# Binding a DUF2795 domain with a helical minibinder

This site poses a problem of mixed chemistry: nonpolar side chains lie beside acidic ones, so a binder must cover greasy surface without stripping charged groups of their partners. The target is a DUF2795 domain-containing protein from Chloroflexota, and the binder has 77 residues.

Target sequence: MPAPWSGYAEIVEHIFKVAPEATPTRSDFLDICYANDIDDDIVDGFDALREGVQFSNVEEVKQALDELGEISES

Starting binder: NVLSEEERYRLMLREARRVLSEIAREIVEEYPDIEEAIRVIKELGEEVAGGNSSLYYIFLYEFWPLYLERERERERQ

Predicted starting complex, target first:
């Protein structure tokens, strides 16, 4: 089920604030979720991302999730 | 009981997170300057993760909220 961007943002924005040069992948986001018992809707959203793609900033992740229909509109 | 490979992996991540959270808290307390704290967290994260990107990102995720909370408390005092 789609989730609000704010749910994804808590993970995605924190990573890029500490390490703006980072290139996390789908499995990196999923493993953060597994380690932190994150809500299933957020996990399902990250799980839909294409494996192996390296995301370079917050907007790239947001756009990918949005194109997949995983971001609910507020 | 014998855990599946996936269950074992997820348990490892949860246990690692607990340890990484304690380390991040100590760094937040040790380094009041944000630029030095970030440098230290990234250097230590690379060492602790040992090439495991998931552990690296779990560590970075634990750090930022702890740092922000400490900064807000210091500003109030």
């Amino acid at each position: 089920m789609p989730a609000p961007w704010s749910g994804y943002a808590e993970i995605v924005e924190h990573i890029f604030k500490v390490a703006p040069e980072a290139t996390p992948t789908r499995s990196d986001f999923l493993d953060i979720c597994y380690a932190n018992d994150i809500d299933d809707d957020i996990v399902d959203g990250f799980d839909a991302l294409r494996e192996g793609v390296q995301f370079s900033n917050v907007e790239e992740v947001k756009q990918a999730l949005d194109e997949l229909g995983e971001i609910s509109e507020s | 009981n014998v855990l599946s490979e996936e269950e074992r992996y997820r348990l490892m991540l949860r246990e690692a997170r607990r340890v990484l959270s304690e380390i991040a808290r100590e760094i937040v307390e040790e380094y009041p300057d944000i630029e030095e704290a970030i440098r230290v967290i990234k250097e230590l994260g690379e060492e602790v993760a040992g090439g495991n990107s998931s552990l690296y990102y779990i560590f970075l995720y634990e750090f930022w909220p702890l740092y922000l909370e400490r900064e807000r408390e210091r500003e109030r005092q």

All structures and effects on binding here are a computational model's best guesses, and none has been measured. Each step mutates the binder's parent sequence, meaning the best design so far, and mutations carry forward only where stated.

## The central patch and its surroundings

What would you expect Y57E to do to binding, if anything? Weaken it greatly, the prediction says. Binder Tyr57 lies against target Ile15, Ala22, Pro24, Asp28 and Ile32 and hydrogen-bonds to the Thr23 backbone. The variant has no reliable pose, probably because glutamate brings negative charge into a largely nonpolar hollow beside an aspartate.

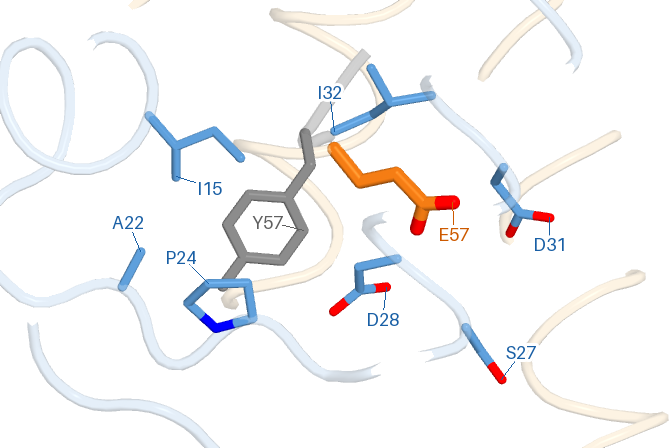
Y57E, with the old side chain gray, the new one orange and target residues, including Ile15, Pro24 and Asp28, blue. Each close-up shows one of several predicted models, with close polar atoms joined by dashes; only those that persist from model to model count as bonds in the text.

Is I38Y harmful or helpful? Harmful, according to the model. Binder Ile38 only grazes target Val18, whereas tyrosine rests on it and bonds to its backbone. Binder Phe63 loses its own contact with that valine, so the ring may displace useful packing.

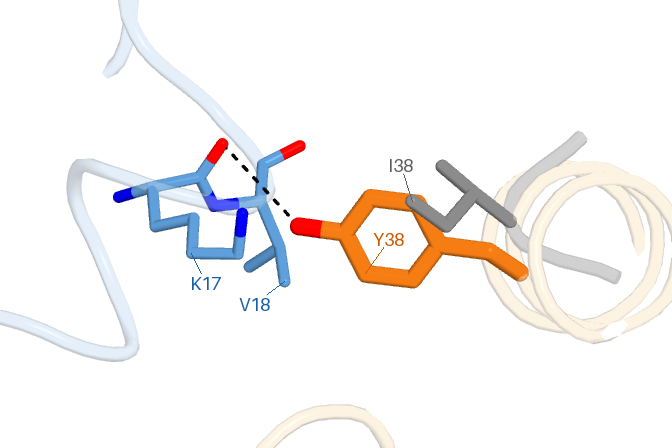
I38Y beside target Lys17 and Val18, with the old binder laid onto the new pose.

Would dropping L13G from a test panel mean missing a better binder? No, predicted binding falls steeply. Binder Leu13 fits against target Asp31, Tyr34 and Ala35. Glycine has no side chain to offer and may loosen the first helix, either of which could explain why the variant cannot be placed confidently.

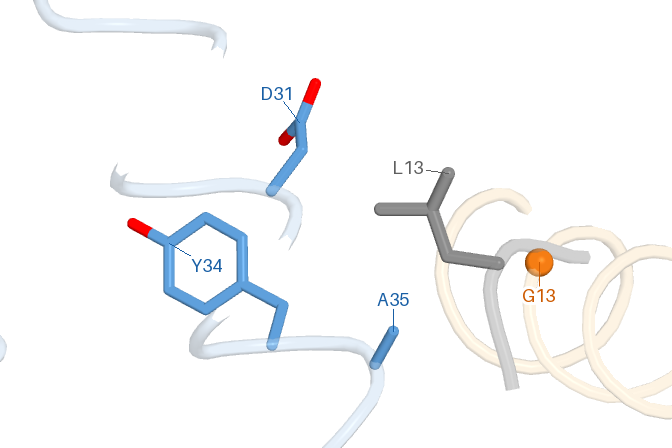
L13G near target Asp31, Tyr34 and Ala35, with the variant laid onto the earlier pose.

Is the variant with Y61F and W64Y a stronger or weaker binder than the parent sequence? Stronger, as modelled, and it becomes the parent sequence. Binder Phe61 keeps the contacts with target Ile11, His14, Ile32 and Asn36 and adds Glu10. Binder Tyr64 covers target His14, Lys17 and Val18, as tryptophan does. The smaller aromatic side chains may fit better, but neither mutation can be credited alone.

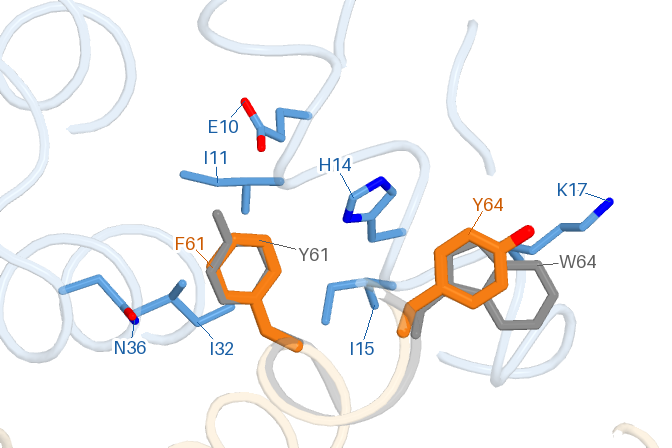
Y61F and W64Y among target residues including Ile11, His14, Lys17 and Ile32.

## A binder loop and the helix around target Asp31

Compared with the parent sequence, does P32D improve binding? No, computed binding declines. Neither residue at this binder loop position holds a steady contact with the target. Binder Ser53 loses its hydrogen bond to target Asp28, but the contacts do not explain how the loop would cause that.

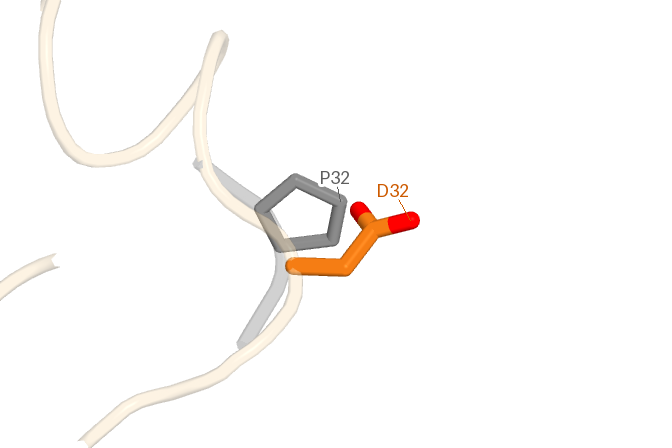
P32D, with no target residue close enough to draw.

How would you expect R17W with Y57N to affect binding? The pair is predicted to weaken it severely, leaving no dependable pose. In the parent sequence, Arg17 meets target Ala35 and Asn36, while Tyr57 fills the hollow around target Ile15 and Pro24. Asparagine seems too small and polar for that hollow, though the bulky tryptophan may also contribute.

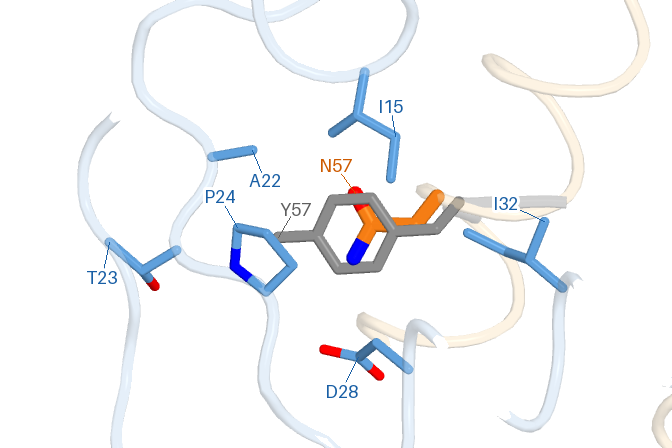
Y57N amid target residues including Ile15, Pro24 and Ile32.

Is R14W with I58K harmful or helpful? Very harmful in the model, which finds no convincing complex. Binder Arg14 forms a salt bridge with target Asp37 that tryptophan cannot make. Binder Ile58 nestles against target Asp31, Ile32 and Ala35, where burying a lysine is probably costly despite the nearby acid.

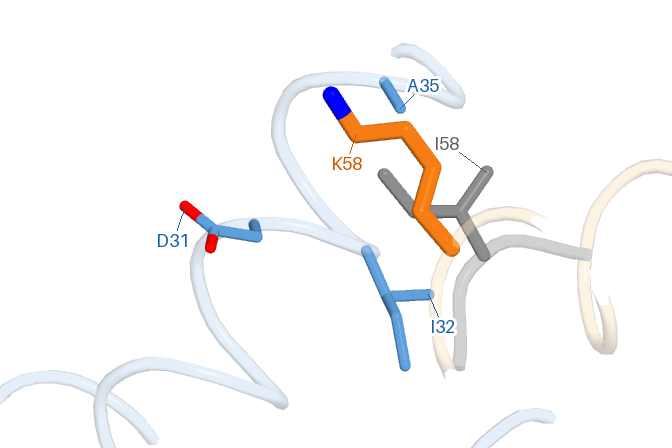
I58K facing target Asp31, Ile32 and Ala35.

Suppose L13V with S54R is left off the panel: is a better binder missed? No, expected binding is far weaker. At binder position 13, valine keeps target Ala35 but no longer reaches Asp31 or Tyr34. Binder Arg54 trades serine's hydrogen bonds to target Asp28 and Asp31 for a salt bridge with Asp31, which apparently cannot offset the combined losses.

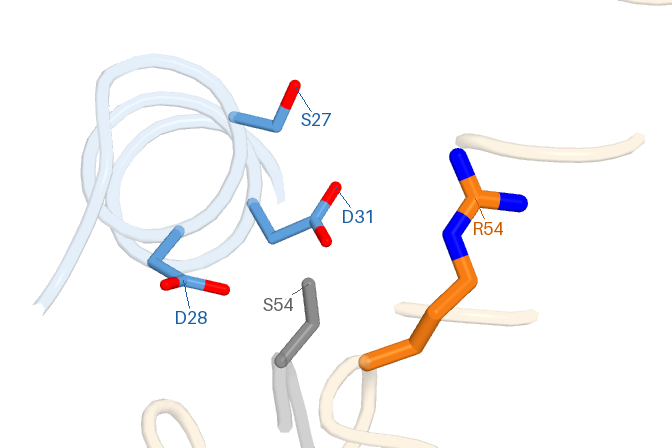
S54R beside target Ser27, Asp28 and Asp31.

## The face around target His14

Does P65Q make a stronger or weaker binder than the parent sequence? A far stronger one, by prediction, and the mutation carries forward. Binder Pro65 hardly reaches target His14, whereas glutamine hydrogen-bonds to both His14 and Glu10. Removing a proline may also steady the binder's third helix.

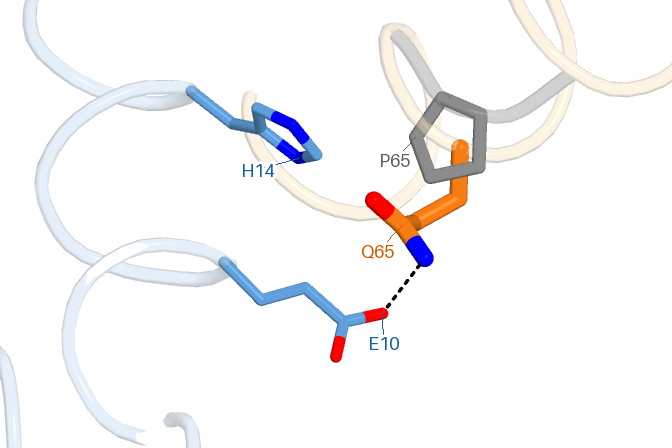
P65Q with target Glu10 and His14.

Does F63H with Y64I improve on the parent sequence? No, modelled binding drops sharply. Binder His63 lacks phenylalanine's contact with target Val18, and binder Leu60 loses that contact too. Binder Ile64 still touches target His14 and Val18 but exchanges Lys17 for Ile15. Thinner cover over the valine is a plausible cause.

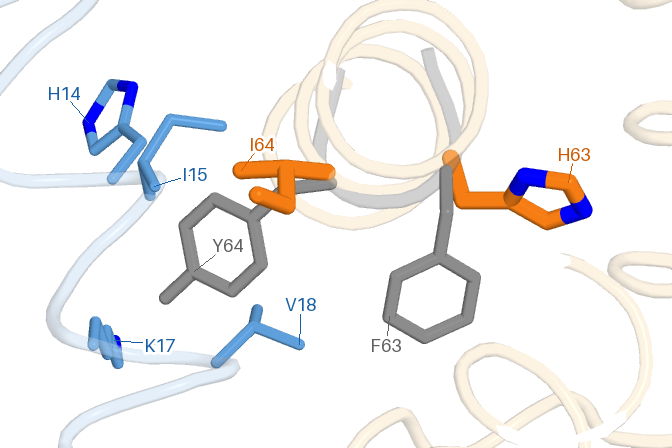
F63H and Y64I near target His14, Ile15, Lys17 and Val18.

What should Y57I with F61H do to binding, if anything? Weaken it, according to the calculation. Binder Ile57 retains target Ile15, Asp28 and Ile32 but falls short of Ala22 and Pro24. Binder His61 keeps target Ile11 and Ile32 while losing His14 and Asn36. Both replacements appear to fill their spaces less completely.

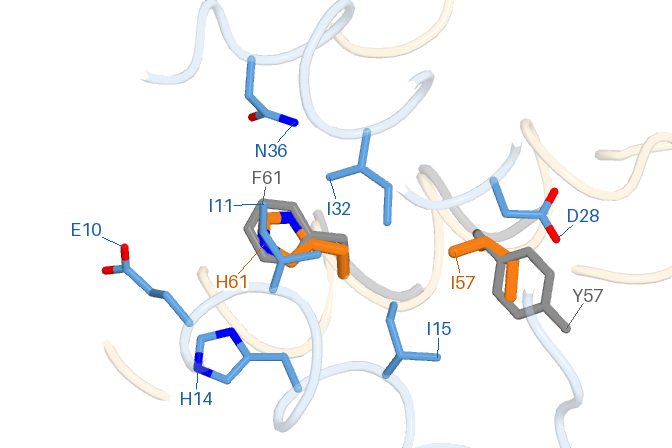
Y57I and F61H against target residues including Ile11, Ile15 and Ile32.

Does Y9R with Y64A harm or help? It harms predicted binding. Binder Arg9 forms a salt bridge with target Asp31 in place of tyrosine's hydrogen bond and packing. Binder Ala64 cannot reach target Lys17 or Val18, and binder Gln65 loses its bonds to target Glu10 and His14. These losses likely outweigh the new charge pair.

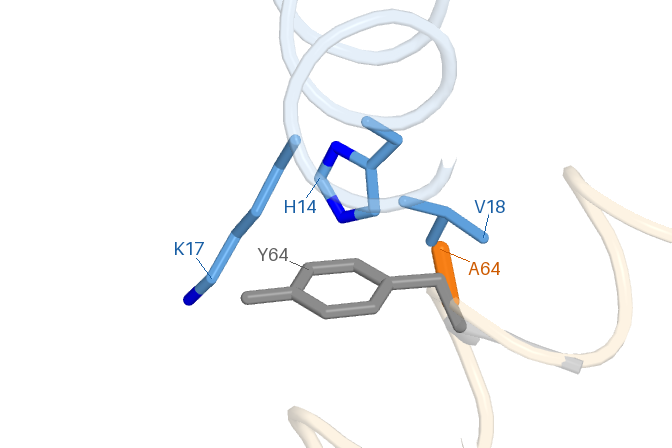
Y64A opposite target His14, Lys17 and Val18.

Would skipping I23A with F61Y mean overlooking a better binder? No, computed binding is about the same, and the parent sequence stays. Binder position 23 has no lasting target contact either way. Binder Tyr61 loses target His14 but keeps Ile11, Ile32 and Asn36, suggesting that either ring can serve here.

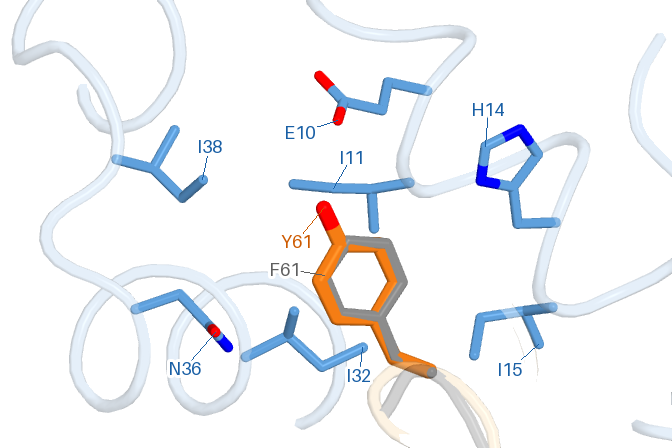
F61Y surrounded by target residues including Ile11, His14, Ile32 and Asn36.

## The polar rim and target Val18

Is the R17M variant stronger or weaker than the parent sequence? Weaker, as modelled. Methionine preserves the contact of binder Arg17 with target Ala35 but gives up the hydrogen bond to Asn36. Arginine's polar tip therefore seems to matter.

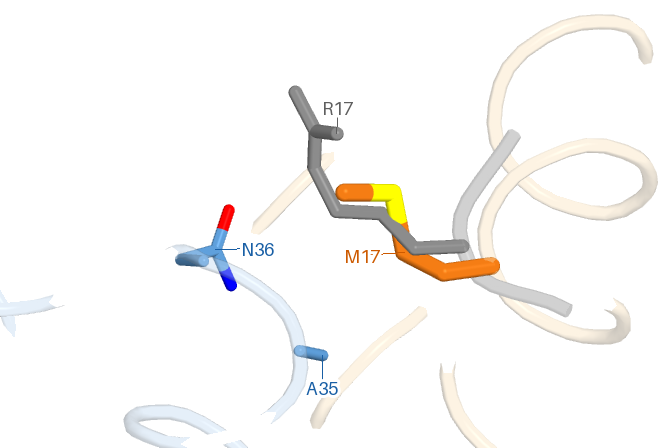
R17M next to target Ala35 and Asn36.

Relative to the parent sequence, is binding improved by R10Y with S54N? No, it is predicted to decline. Binder Tyr10 leans on target Tyr34 as arginine does. Binder Asn54 keeps the bond to target Asp31 and adds others to Ser27 and Asp28. The contacts do not explain the decline, a reminder that extra hydrogen bonds guarantee nothing.

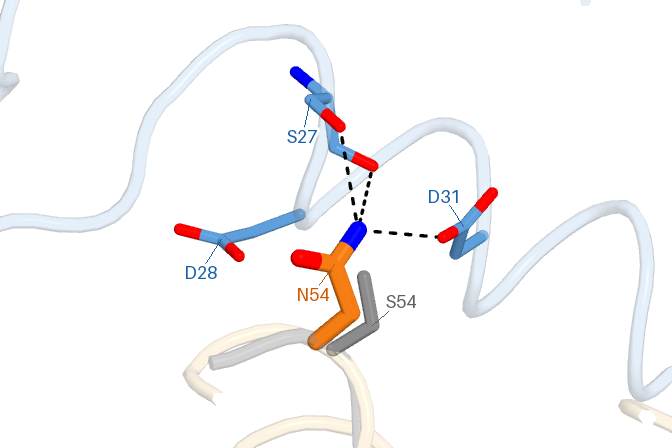
S54N alongside target Ser27, Asp28 and Asp31.

What effect would you expect from L60G with Y64V? A large loss of binding, the model suggests. Binder Leu60 and Tyr64 both cover target Val18, which glycine scarcely brushes and the new valine misses. Glycine may also destabilize the third helix, and packing farther away, on target Asp31 and Tyr34, thins as well.

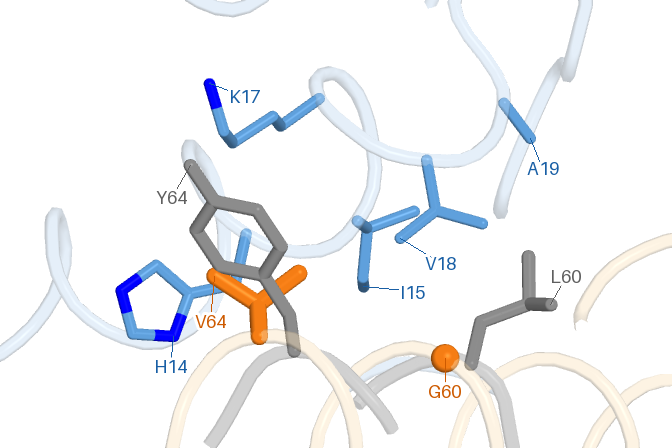
L60G and Y64V near target residues including His14, Lys17 and Val18.

Is S53Y harmful or helpful? Harmful, going by the prediction. Binder Ser53 hydrogen-bonds to target Asp28, while tyrosine makes only glancing contact. Both carry a hydroxyl, but the ring probably holds it too far out to make the same bond.

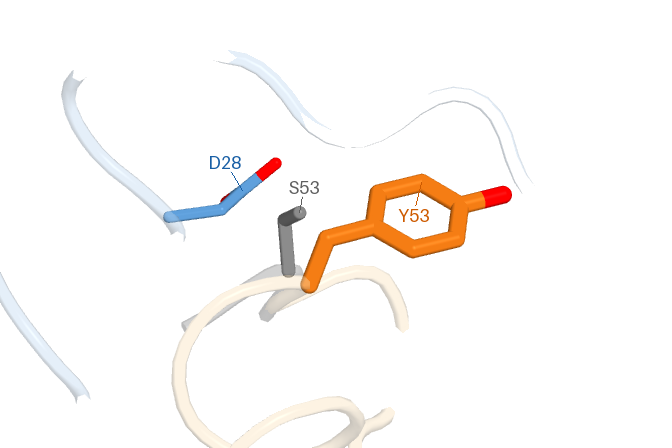
S53Y beside target Asp28.

If K42R is dropped from the panel, is a better binder lost? No, predicted binding is on a par, so the parent sequence stays. Both side chains rest on target Val18 and Ala19. Arginine gives up lysine's salt bridge with target Glu21 and bonds to the Val18 backbone, apparently an even trade.

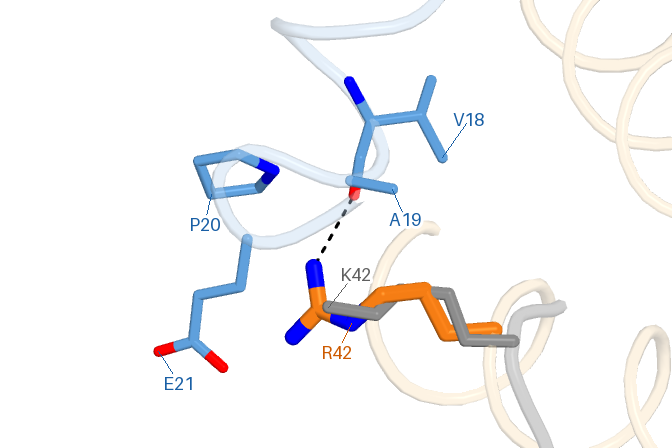
K42R with target Val18, Ala19, Pro20 and Glu21.

## The whole interface

The best design carries Y61F, W64Y and P65Q and is predicted to bind far better than the start, with a confidently modelled interface.

Final binder: NVLSEEERYRLMLREARRVLSEIAREIVEEYPDIEEAIRVIKELGEEVAGGNSSLYYIFLFEFYQLYLERERERERQ

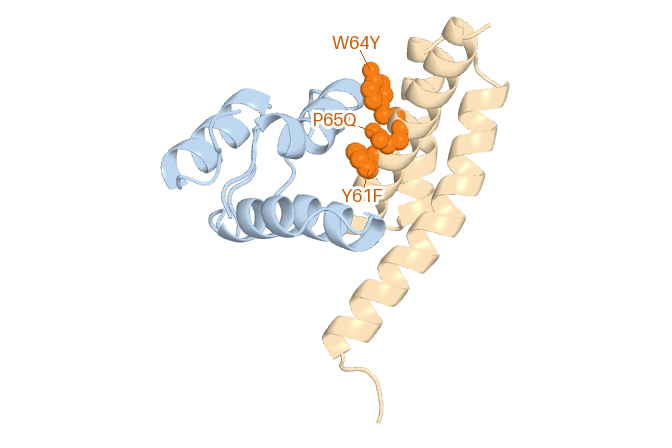
The final complex, with the target pale blue, the binder pale orange and side chains that differ from the start as orange spheres.

The predictions favor a well-filled, largely nonpolar center. On the binder, that means tyrosine at 57, phenylalanine or tyrosine at 61, and aliphatic bulk at Leu13 and Ile58. Binder Leu60, Phe63 and an aromatic residue at 64 should cover target Val18, although the evidence for these positions, as for 58 and 61, comes from paired mutations.

Around that center, they favor polar side chains of suitable reach: binder Gln65 for target Glu10 and His14, binder Arg17 for target Asn36, and small serines at binder 53 and 54 for target Asp28 and Asp31. Lysine and arginine both suit binder position 42. The predictions argue against putting charge in the center, shrinking the packing residues, introducing glycine into the helices, or enlarging side chains at the rim merely to add contacts.